The nanobody studied here covers a patch on an NTP transferase domain-containing protein from Stygiolobus, where a strand runs through a loop into a helix, with a second helix close by. Charged, polar and hydrophobic side chains lie side by side on this surface. All the structures and binding effects described are computed, and none has been measured.

Target sequence: MSYSNSSFDVIILAGGESKRFGEDKCDHEFNGITFLQRVSKEFSNPIIIANKLRANLNGRQIIDHVRKGPVRGLEIGIQYVKSEKVFVTGCDFPFVTHNLAEFLCGKTEFDISIVLVNEPQPLLACYSTSFLRQNLSKCKRMMDLLSLSKKTYLVGTRELELNKINLLAVKNVNTWLDLNFSIRNIMASESRLIFSSF

Starting nanobody: QVQLVESGGGLVQAGGSLRLSCAASGFTFGYIVIYWYRQAPGKEREWVAAIFGSFSTTEYADSVKGRFTISRDNAKNTVYLQMNSLKPEDTAVYYCYVEDGREYWGQGTQVTVSA

The predicted pose of the binder on its target:
């Protein structure tokens, strides 16, 4: 028996052109670490699909030399997956947690188990590895995967709360205003935080 | 031991065609992405084309799209680059490349396109 044998692998898509404030969102900082550093350290050995090599990341960095969007990036990453399930995330969700990934990937009979906040979040989802291998070549956008799925598990915020998953884990941070709101929620739930500049 | 061997380079007139091969040994392609790069004299290596594992997805640099075609033969463990409508600007050493824990480069094959 192995307690360290993960039931899923993790892919972090960090090669996109999702820039904020004229910079790569993955390089934005909170409390002295970048969004990508924070996400990478949440998982034991993530596969990171990056546009450049970066220091101080946990996991294996694979450079996306093609740079034709997140579906191609995921197609690169899936080559390194060994588990039957893979959790896929990115820098948009800097507060993502391991227990969210565990919860989603525990839905073993589903092609896709995906967070629903206003709409499905393909970068907060667990996928069957075989489903991805069969279908990624048919996709141009991440959302195309949903139309190809035969069994999709959708999870909303109420179900996450019932399973004791912190809703900051599903907070999309796209602007400076989003970051400030998220920081204030952390401060309200914790006694003190040190705020770092962008 | 992983080894990549390119072949098929040569001298060709502008507008001509060449077909490059990359034979792999020490592993099977499987789900591994295989890339073609090129390096002209005095320039950095640049990406040219990629073929994704068993999915058969292909992608190209804008400078070669529509003229070059990457393909694979799993039985021969070989990747090809069909280069049509060649231009003097395509003159370079062409390398195949894979990454699987380590970077593996072939020795390169010279392509020279005369005006």
């Amino acid at each position: 028996m192995s307690y360290s044998n993960s039931s899923f692998d993790v892919i972090i898509l960090a090669g996109g052109e999702s820039k904020r404030f004229g910079e790569d969102k993955c390089d934005h900082e909170f409390n002295g670490i970048t969004f990508l550093q924070r996400v990478s350290k949440e998982f034991s050995n993530p596969i990171i699909i990056a546009n450049k090599l970066r220091a101080n990341l946990n996991g294996r960095q694979i450079i996306d030399h093609v740079r034709k969007g997140p579906v191609r990036g995921l197609e690169i990453g899936i080559q390194y997956v060994k588990s039957e399930k893979v959790f896929v995330t990115g820098c948009d969700f800097p507060f993502v947690t391991h227990n969210l990934a565990e919860f989603l990937c525990g839905k073993t009979e589903f092609d896709i188990s995906i967070v629903l906040v206003n709409e499905p979040q393909p970068l907060l989802a667990c996928y069957s590895t075989s489903f991805l291998r069969q279908n990624l070549s048919k996709c141009k956008r991440m959302m195309d995967l949903l139309s190809l799925s035969k069994k999709t598990y959708l999870v909303g915020t109420r179900e996450l709360e019932l399973n004791k998953i912190n809703l900051l884990a599903v907070k999309n941070v796209n602007t400076w205003l989003d970051l400030n709101f998220s920081i204030r929620n952390i401060m309200a739930s914790e006694s003190r935080l040190i705020f770092s500049s962008f | 031991q992983v080894q990549l061997v390119e072949s098929g380079g040569g001298l060709v007139q502008a507008g001509g065609s060449l077909r490059l091969s990359c034979a792999a040994s020490g592993f099977t392609f499987g789900y591994i992405v295989i890339y073609w790069y090129r390096q002209a004299p005095g320039k950095e290596r640049e990406w040219v084309a990629a073929i994704f594992g068993s999915f058969s997805t292909t992608e190209y640099a804008d400078s070669v799209k529509g003229r070059f075609t990457i393909s694979r033969d799993n039985a021969k463990n070989t990747v090809y680059l069909q280069m049509n409508s060649l231009k003097p600007e395509d003159t370079a050493v062409y390398y195949c490349y894979v990454e699987d824990g380590r970077e593996y480069w072939g020795q390169g094959t010279q392509v020279t396109v005369s005006a």

Residues are numbered sequentially along each chain, with no antibody scheme applied. The target's strand spans R60 to I63, its loop carries H65, V66 and K68, and the helix presents R72, E75, I76, Q79 and Y80, with R133 and S137 farther along the chain. Each mutant is built on and compared with the baseline, the best design up to that point.

The mutant I32->L/F55->L is expected to be a weaker binder than the starting design. In the baseline, I32 of CDR1 only grazes the target's Q79, while F55 of CDR2 lies against its E75, I78, R133 and S137. Leucine may cover that patch less well than a ring, but the mutant has no reliable pose and the edits cannot be separated.

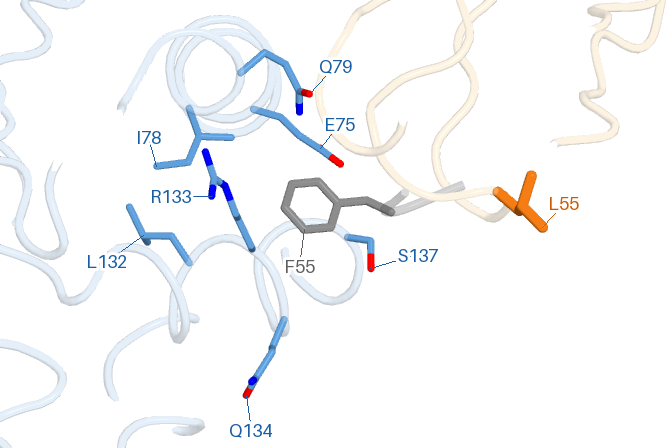
F55->L, with the mutant laid onto the baseline's pose, showing the old side chain in gray, the new in orange, and target residues including E75, I78, R133 and S137 in blue. Only one of the repeated predictions is pictured each time, with dashes for its possible hydrogen bonds; the text counts only contacts that most of the models share.

Y31->F/T57->L is predicted to be damaging. The binder's Y31, in CDR1, rests on the target's Q79 and R133, and its T57, in CDR2, touches R72 and hydrogen-bonds to E75. Both edits remove a hydroxyl. No dependable pose emerges, though the hydroxyl with a known partner, that of T57, is the likelier loss.

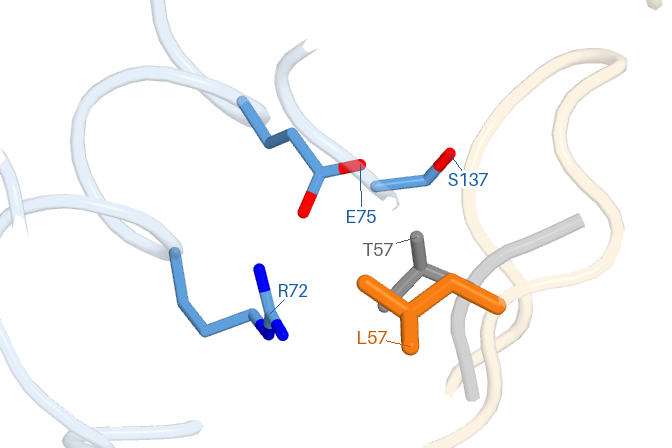
T57->L beside the target's R72, E75 and S137.

With V33->F/F55->E/T57->Q, a weaker binder is expected. The small V33 of CDR1 sits against the target's I76 and Q79, where a ring may not fit. Glutamate at binder position 55 brings negative charge toward the target's E75, and glutamine at 57 moves the polar group farther out. Any of these could explain why the complex cannot be modelled with confidence.

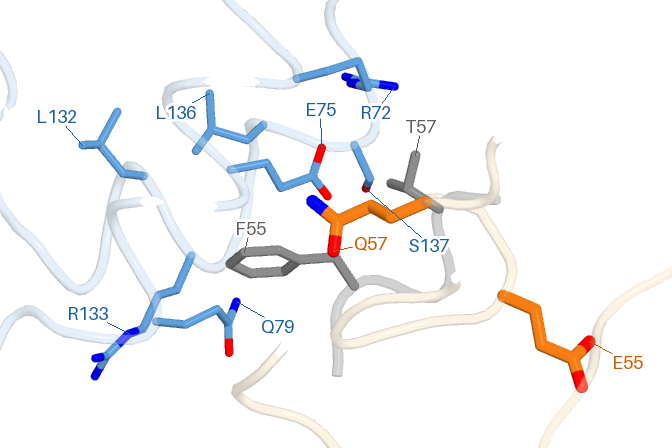
F55->E/T57->Q laid onto the baseline's pose, near the target's R72, E75, R133 and S137.

The single edit T57->D is predicted to be damaging. Threonine can donate a hydrogen bond to the target's E75, whereas aspartate offers a like charge. The pose is uncertain, but the nearby R72 of the target apparently cannot compensate.

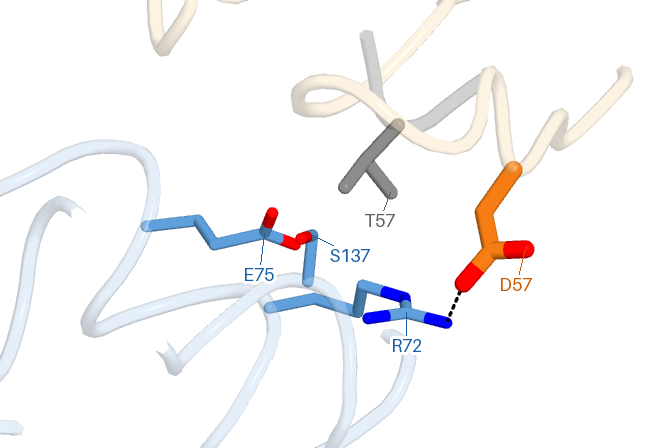
T57->D with the target's R72, E75 and S137.

V33->L is expected to make a weaker binder. Leucine is as hydrophobic as valine, but is longer and branches farther from the backbone. With no trustworthy pose to inspect, a reasonable inference is that the space against the target's I76 and Q79 suits a compact side chain.

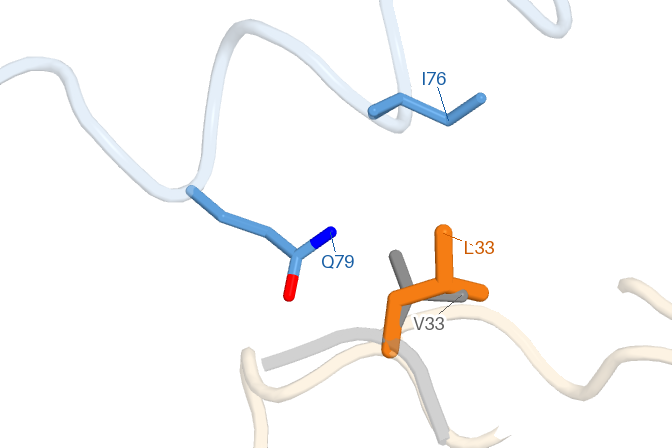
V33->L facing the target's I76 and Q79.

The prediction for Y35->R/A50->T is a weaker binder. The binder's Y35 lays its ring against the target's H65, and A50 just reaches V66. The edits replace a flat surface with a flexible cation and add bulk beside the target's loop. Either might disturb the fit, and the resulting pose is too uncertain to say which.

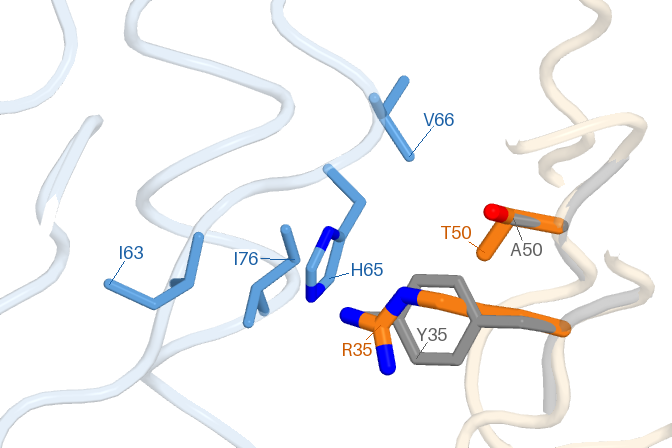
Y35->R/A50->T laid onto the baseline's pose, with the target's I63, H65, V66 and I76.

I32->P/E99->Y is predicted to be advantageous and becomes the baseline. In CDR3, E99 forms a salt bridge with the target's R60. Tyrosine gives this up, but rests on the target's I62, hydrogen-bonds to the backbone of Q61 and keeps a bond from its own backbone to Y80. P32 makes no lasting contact, though it may stiffen CDR1. Elsewhere the binder's F29 reaches the target's Y80, W47 meets K68 and Y97 bonds to H65, while Y31 draws away from Q79 and R133. Nonpolar contact along the strand may outweigh the salt bridge, but the edits share the credit.

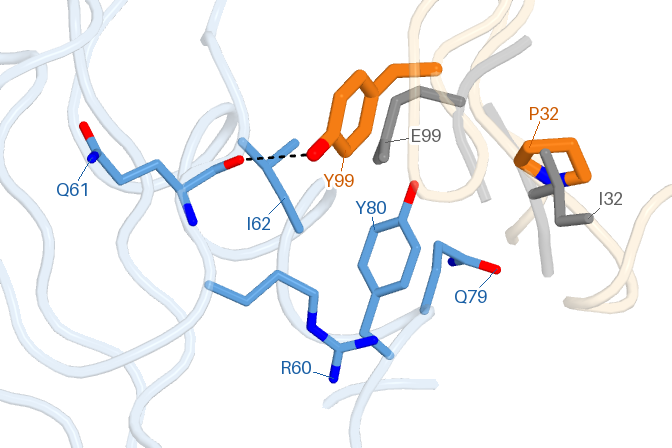
I32->P/E99->Y with the target's R60, Q61, I62, Q79 and Y80.

F52->Y is predicted to be tolerated, with no clear change, so the baseline stays. Either ring at this CDR2 position lies against the target's V66, R72, E75 and I76. The added hydroxyl finds no hydrogen-bond partner on the target, suggesting that the ring does the work.

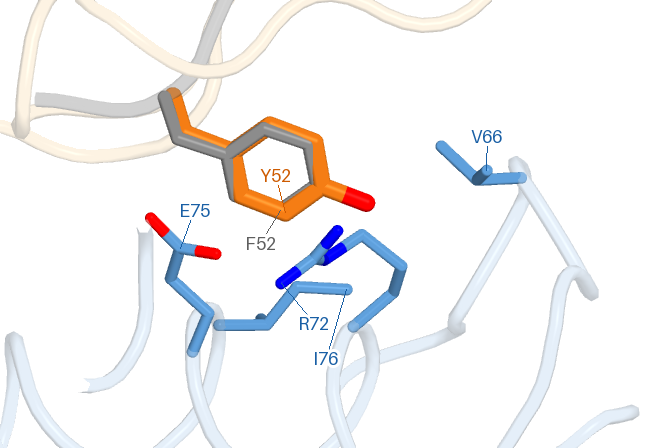
F52->Y among the target's V66, R72, E75 and I76.

Y31->F/F52->Y/Y99->H is expected to be a much stronger binder, and all its edits are carried forward. The binder's residue 31 still only brushes the target's Q79, and residue 52 keeps its contacts. H99 lies against the target's I62 and I63, bonding to the backbone of I63 in place of Q61. The binder's Y35 gains a hydrogen bond to the backbone of H65 and the backbone of its D100 gains one to R60, although its D62 loses a salt bridge with K68. Since F52->Y alone is neutral, a new fit along the strand is a plausible, though unisolated, cause.

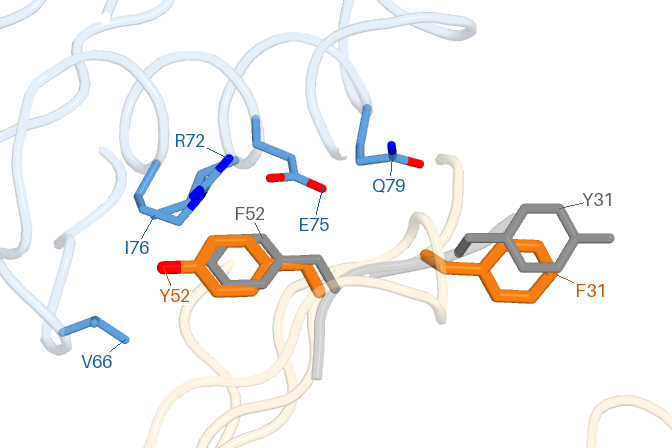
Y31->F and F52->Y with the target's V66, R72, E75, I76 and Q79.

For Y52->P/S56->K, a much weaker binder is expected. Proline removes the ring that spans the target's loop and helix, and it constrains the CDR2 backbone. Lysine replaces a short serine that hydrogen-bonds to the target's S137. No reliable pose remains to apportion the loss.

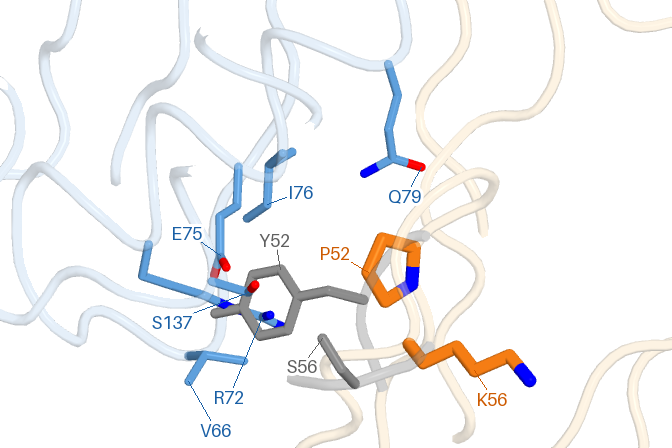
Y52->P/S56->K near the target's V66, R72, E75, I76 and S137.

F31->R/Y97->L is predicted to be advantageous and forms the new baseline. Like the phenylalanine before it, the binder's R31 only skims the target's Q79. L97, in CDR3, keeps contact with the target's H65 but cannot hydrogen-bond to it, and Y35 also loses its bond to that residue's backbone. The binder's F29 shifts from the target's R60 and K82 to Q79, adding a backbone hydrogen bond. The contacts of the edited residues do not themselves explain the gain.

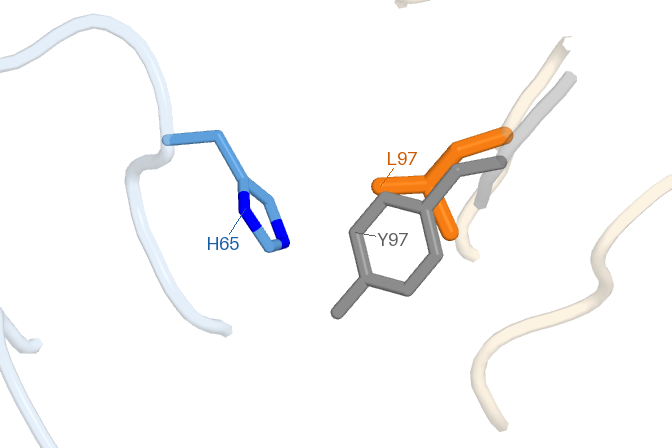
Y97->L against the target's H65.

F29->L/G30->S is expected to yield a weaker binder. In the baseline's CDR1, F29 rests on the target's Q79 and Y80, and G30 lies just within reach of Q79. Neither replacement holds a steady contact, and the binder's V33 and Y52 both leave the target's I76. Losing the ring, or glycine's backbone freedom, may let the nanobody shift.

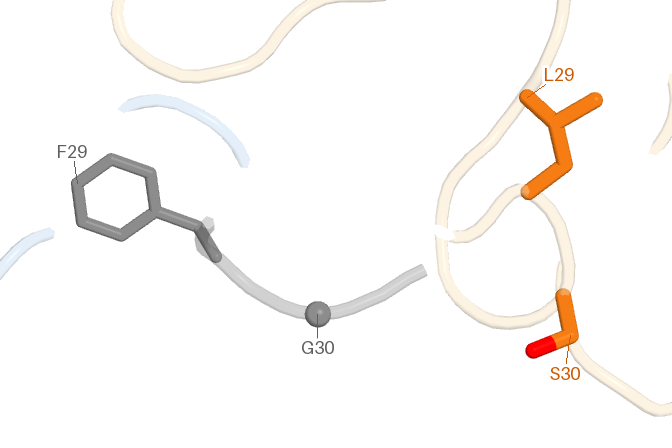
F29->L/G30->S, with the baseline laid onto the mutant's pose and no target residue close enough to be drawn.

Y52->L/S56->N is predicted to be severely damaging. The binder's L52 still touches the target's R72, E75 and I76 but no longer reaches V66, and N56 loses the bond to S137. The neighbouring S54 also lets go of the target's E75. CDR2 seems to sit less well, despite new contacts from its F55 to the target's R133 and S137.

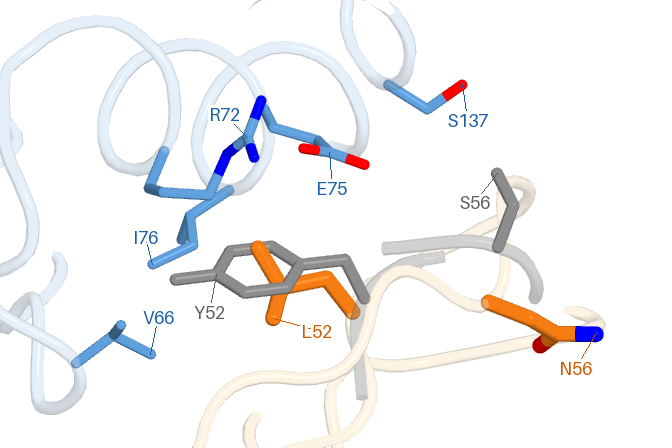
Y52->L/S56->N with the target's V66, R72, E75, I76 and S137.

Y52->K is expected to be a far weaker binder. Lysine might in principle pair with the target's E75, but it would also approach R72 and place a charge against the hydrophobic V66 and I76. No confident model results. This single edit supports the inference that the site calls for an aromatic ring.

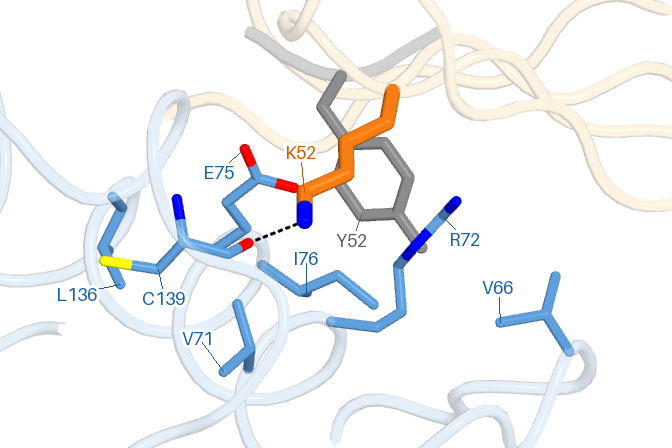
Y52->K near the target's V66, R72, E75 and I76.

The edits T57->L/E103->D are predicted to be highly damaging. In CDR3, D103 preserves glutamate's hydrogen bond to the target's H65. L57 keeps contact with the target's R72 and E75 but cannot hydrogen-bond to E75, and the binder's S56 and F29 lose their bonds to S137 and Q79. Together with T57->D, this points toward position 57, although an effect of the shorter D103 is not excluded.

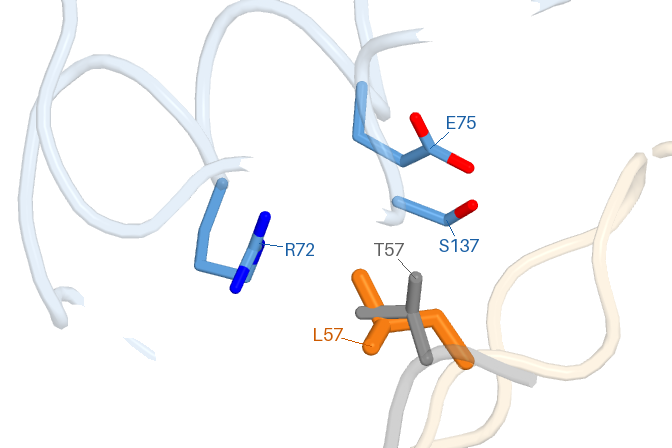
T57->L alongside the target's R72, E75 and S137.

H99->W is expected to give a stronger binder and takes over as the baseline. By this stage the binder's H99 touches the target's I62 and Y80, with hydrogen bonds to Q79 and Y80. Tryptophan gives up those bonds but spreads across R60, I62 and Y80 and bonds to the backbone of Q61. The binder's F29 leaves the target's Q79, while the backbone of its Y60 gains a bond to K68. The gain belongs to this one edit, probably because the broad indole covers more surface while still donating a hydrogen bond.

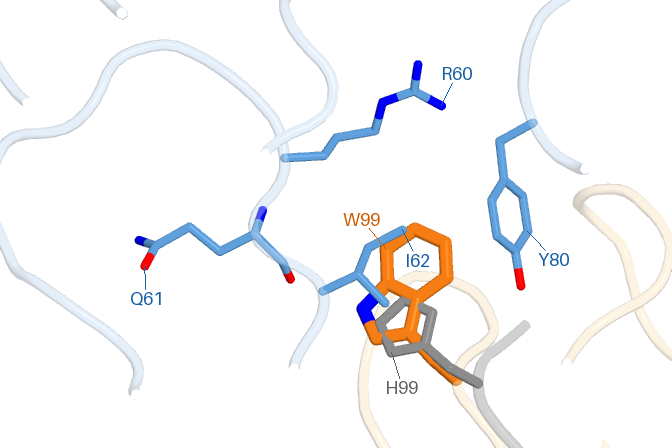
H99->W with the target's R60, Q61, I62 and Y80.

G30->L/R31->H/S56->T is predicted to be very damaging. The binder's L30 loses glycine's faint contact with the target's Q79 and Y80, and H31 stays as peripheral as arginine. T56 retains a hydroxyl but no longer hydrogen-bonds to the target's S137. That lost bond or strain in CDR1 may contribute, though such modest contact changes do not fully explain the size of the drop.

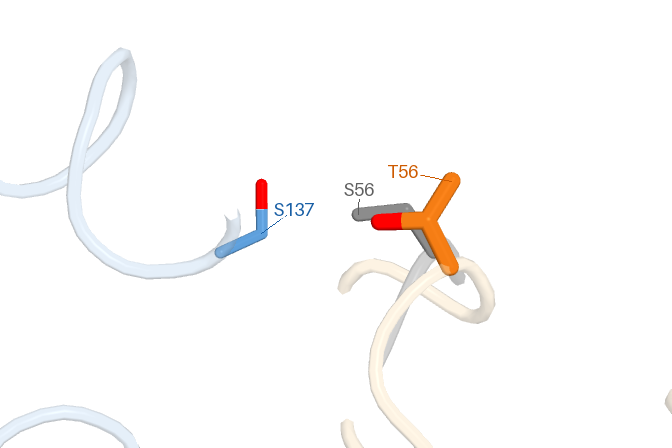
S56->T beside the target's S137.

The best design overall is the H99->W mutant, which differs from the start by Y31->R/I32->P/F52->Y/Y97->L/E99->W. It has a confidently modelled interface and is expected to be a much stronger binder than the starting nanobody.

Final nanobody: QVQLVESGGGLVQAGGSLRLSCAASGFTFGRPVIYWYRQAPGKEREWVAAIYGSFSTTEYADSVKGRFTISRDNAKNTVYLQMNSLKPEDTAVYYCLVWDGREYWGQGTQVTVSA

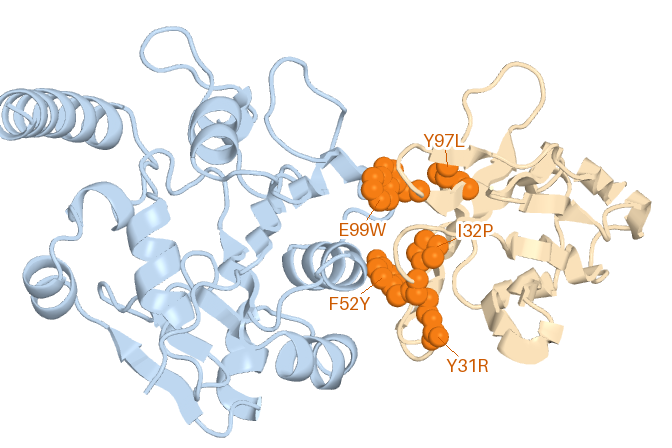
The whole final complex, with the target in pale blue, the binder in pale orange and the side chains that differ from the start as orange spheres.

The predictions favor aromatic rings at the main contact points, with small polar residues nearby. Binder position 52 needs tyrosine or phenylalanine across the target's V66, R72, E75 and I76. Position 99 does best with tryptophan, which covers the target's R60, I62 and Y80 and bonds to the strand's backbone. The binder's F29 against Y80 and a compact V33 against I76 complete the hold on the helix. In CDR2, S54 and T57 offer hydroxyls to the target's E75, and S56 offers one to S137. The binder's Y35, Y37, L97 and E103 surround the target's H65, while W47 lies against V66 and K68, and E59 pairs with K68 and R72.

The clearest things to avoid, each predicted from a single edit, are lysine at binder position 52, aspartate at 57 and lengthening V33 to leucine. The predictions also favor keeping the binder's F29, G30, Y35, F55 and S56, although these are only ever changed alongside other residues. Position 31, at the rim, appears to leave the most freedom.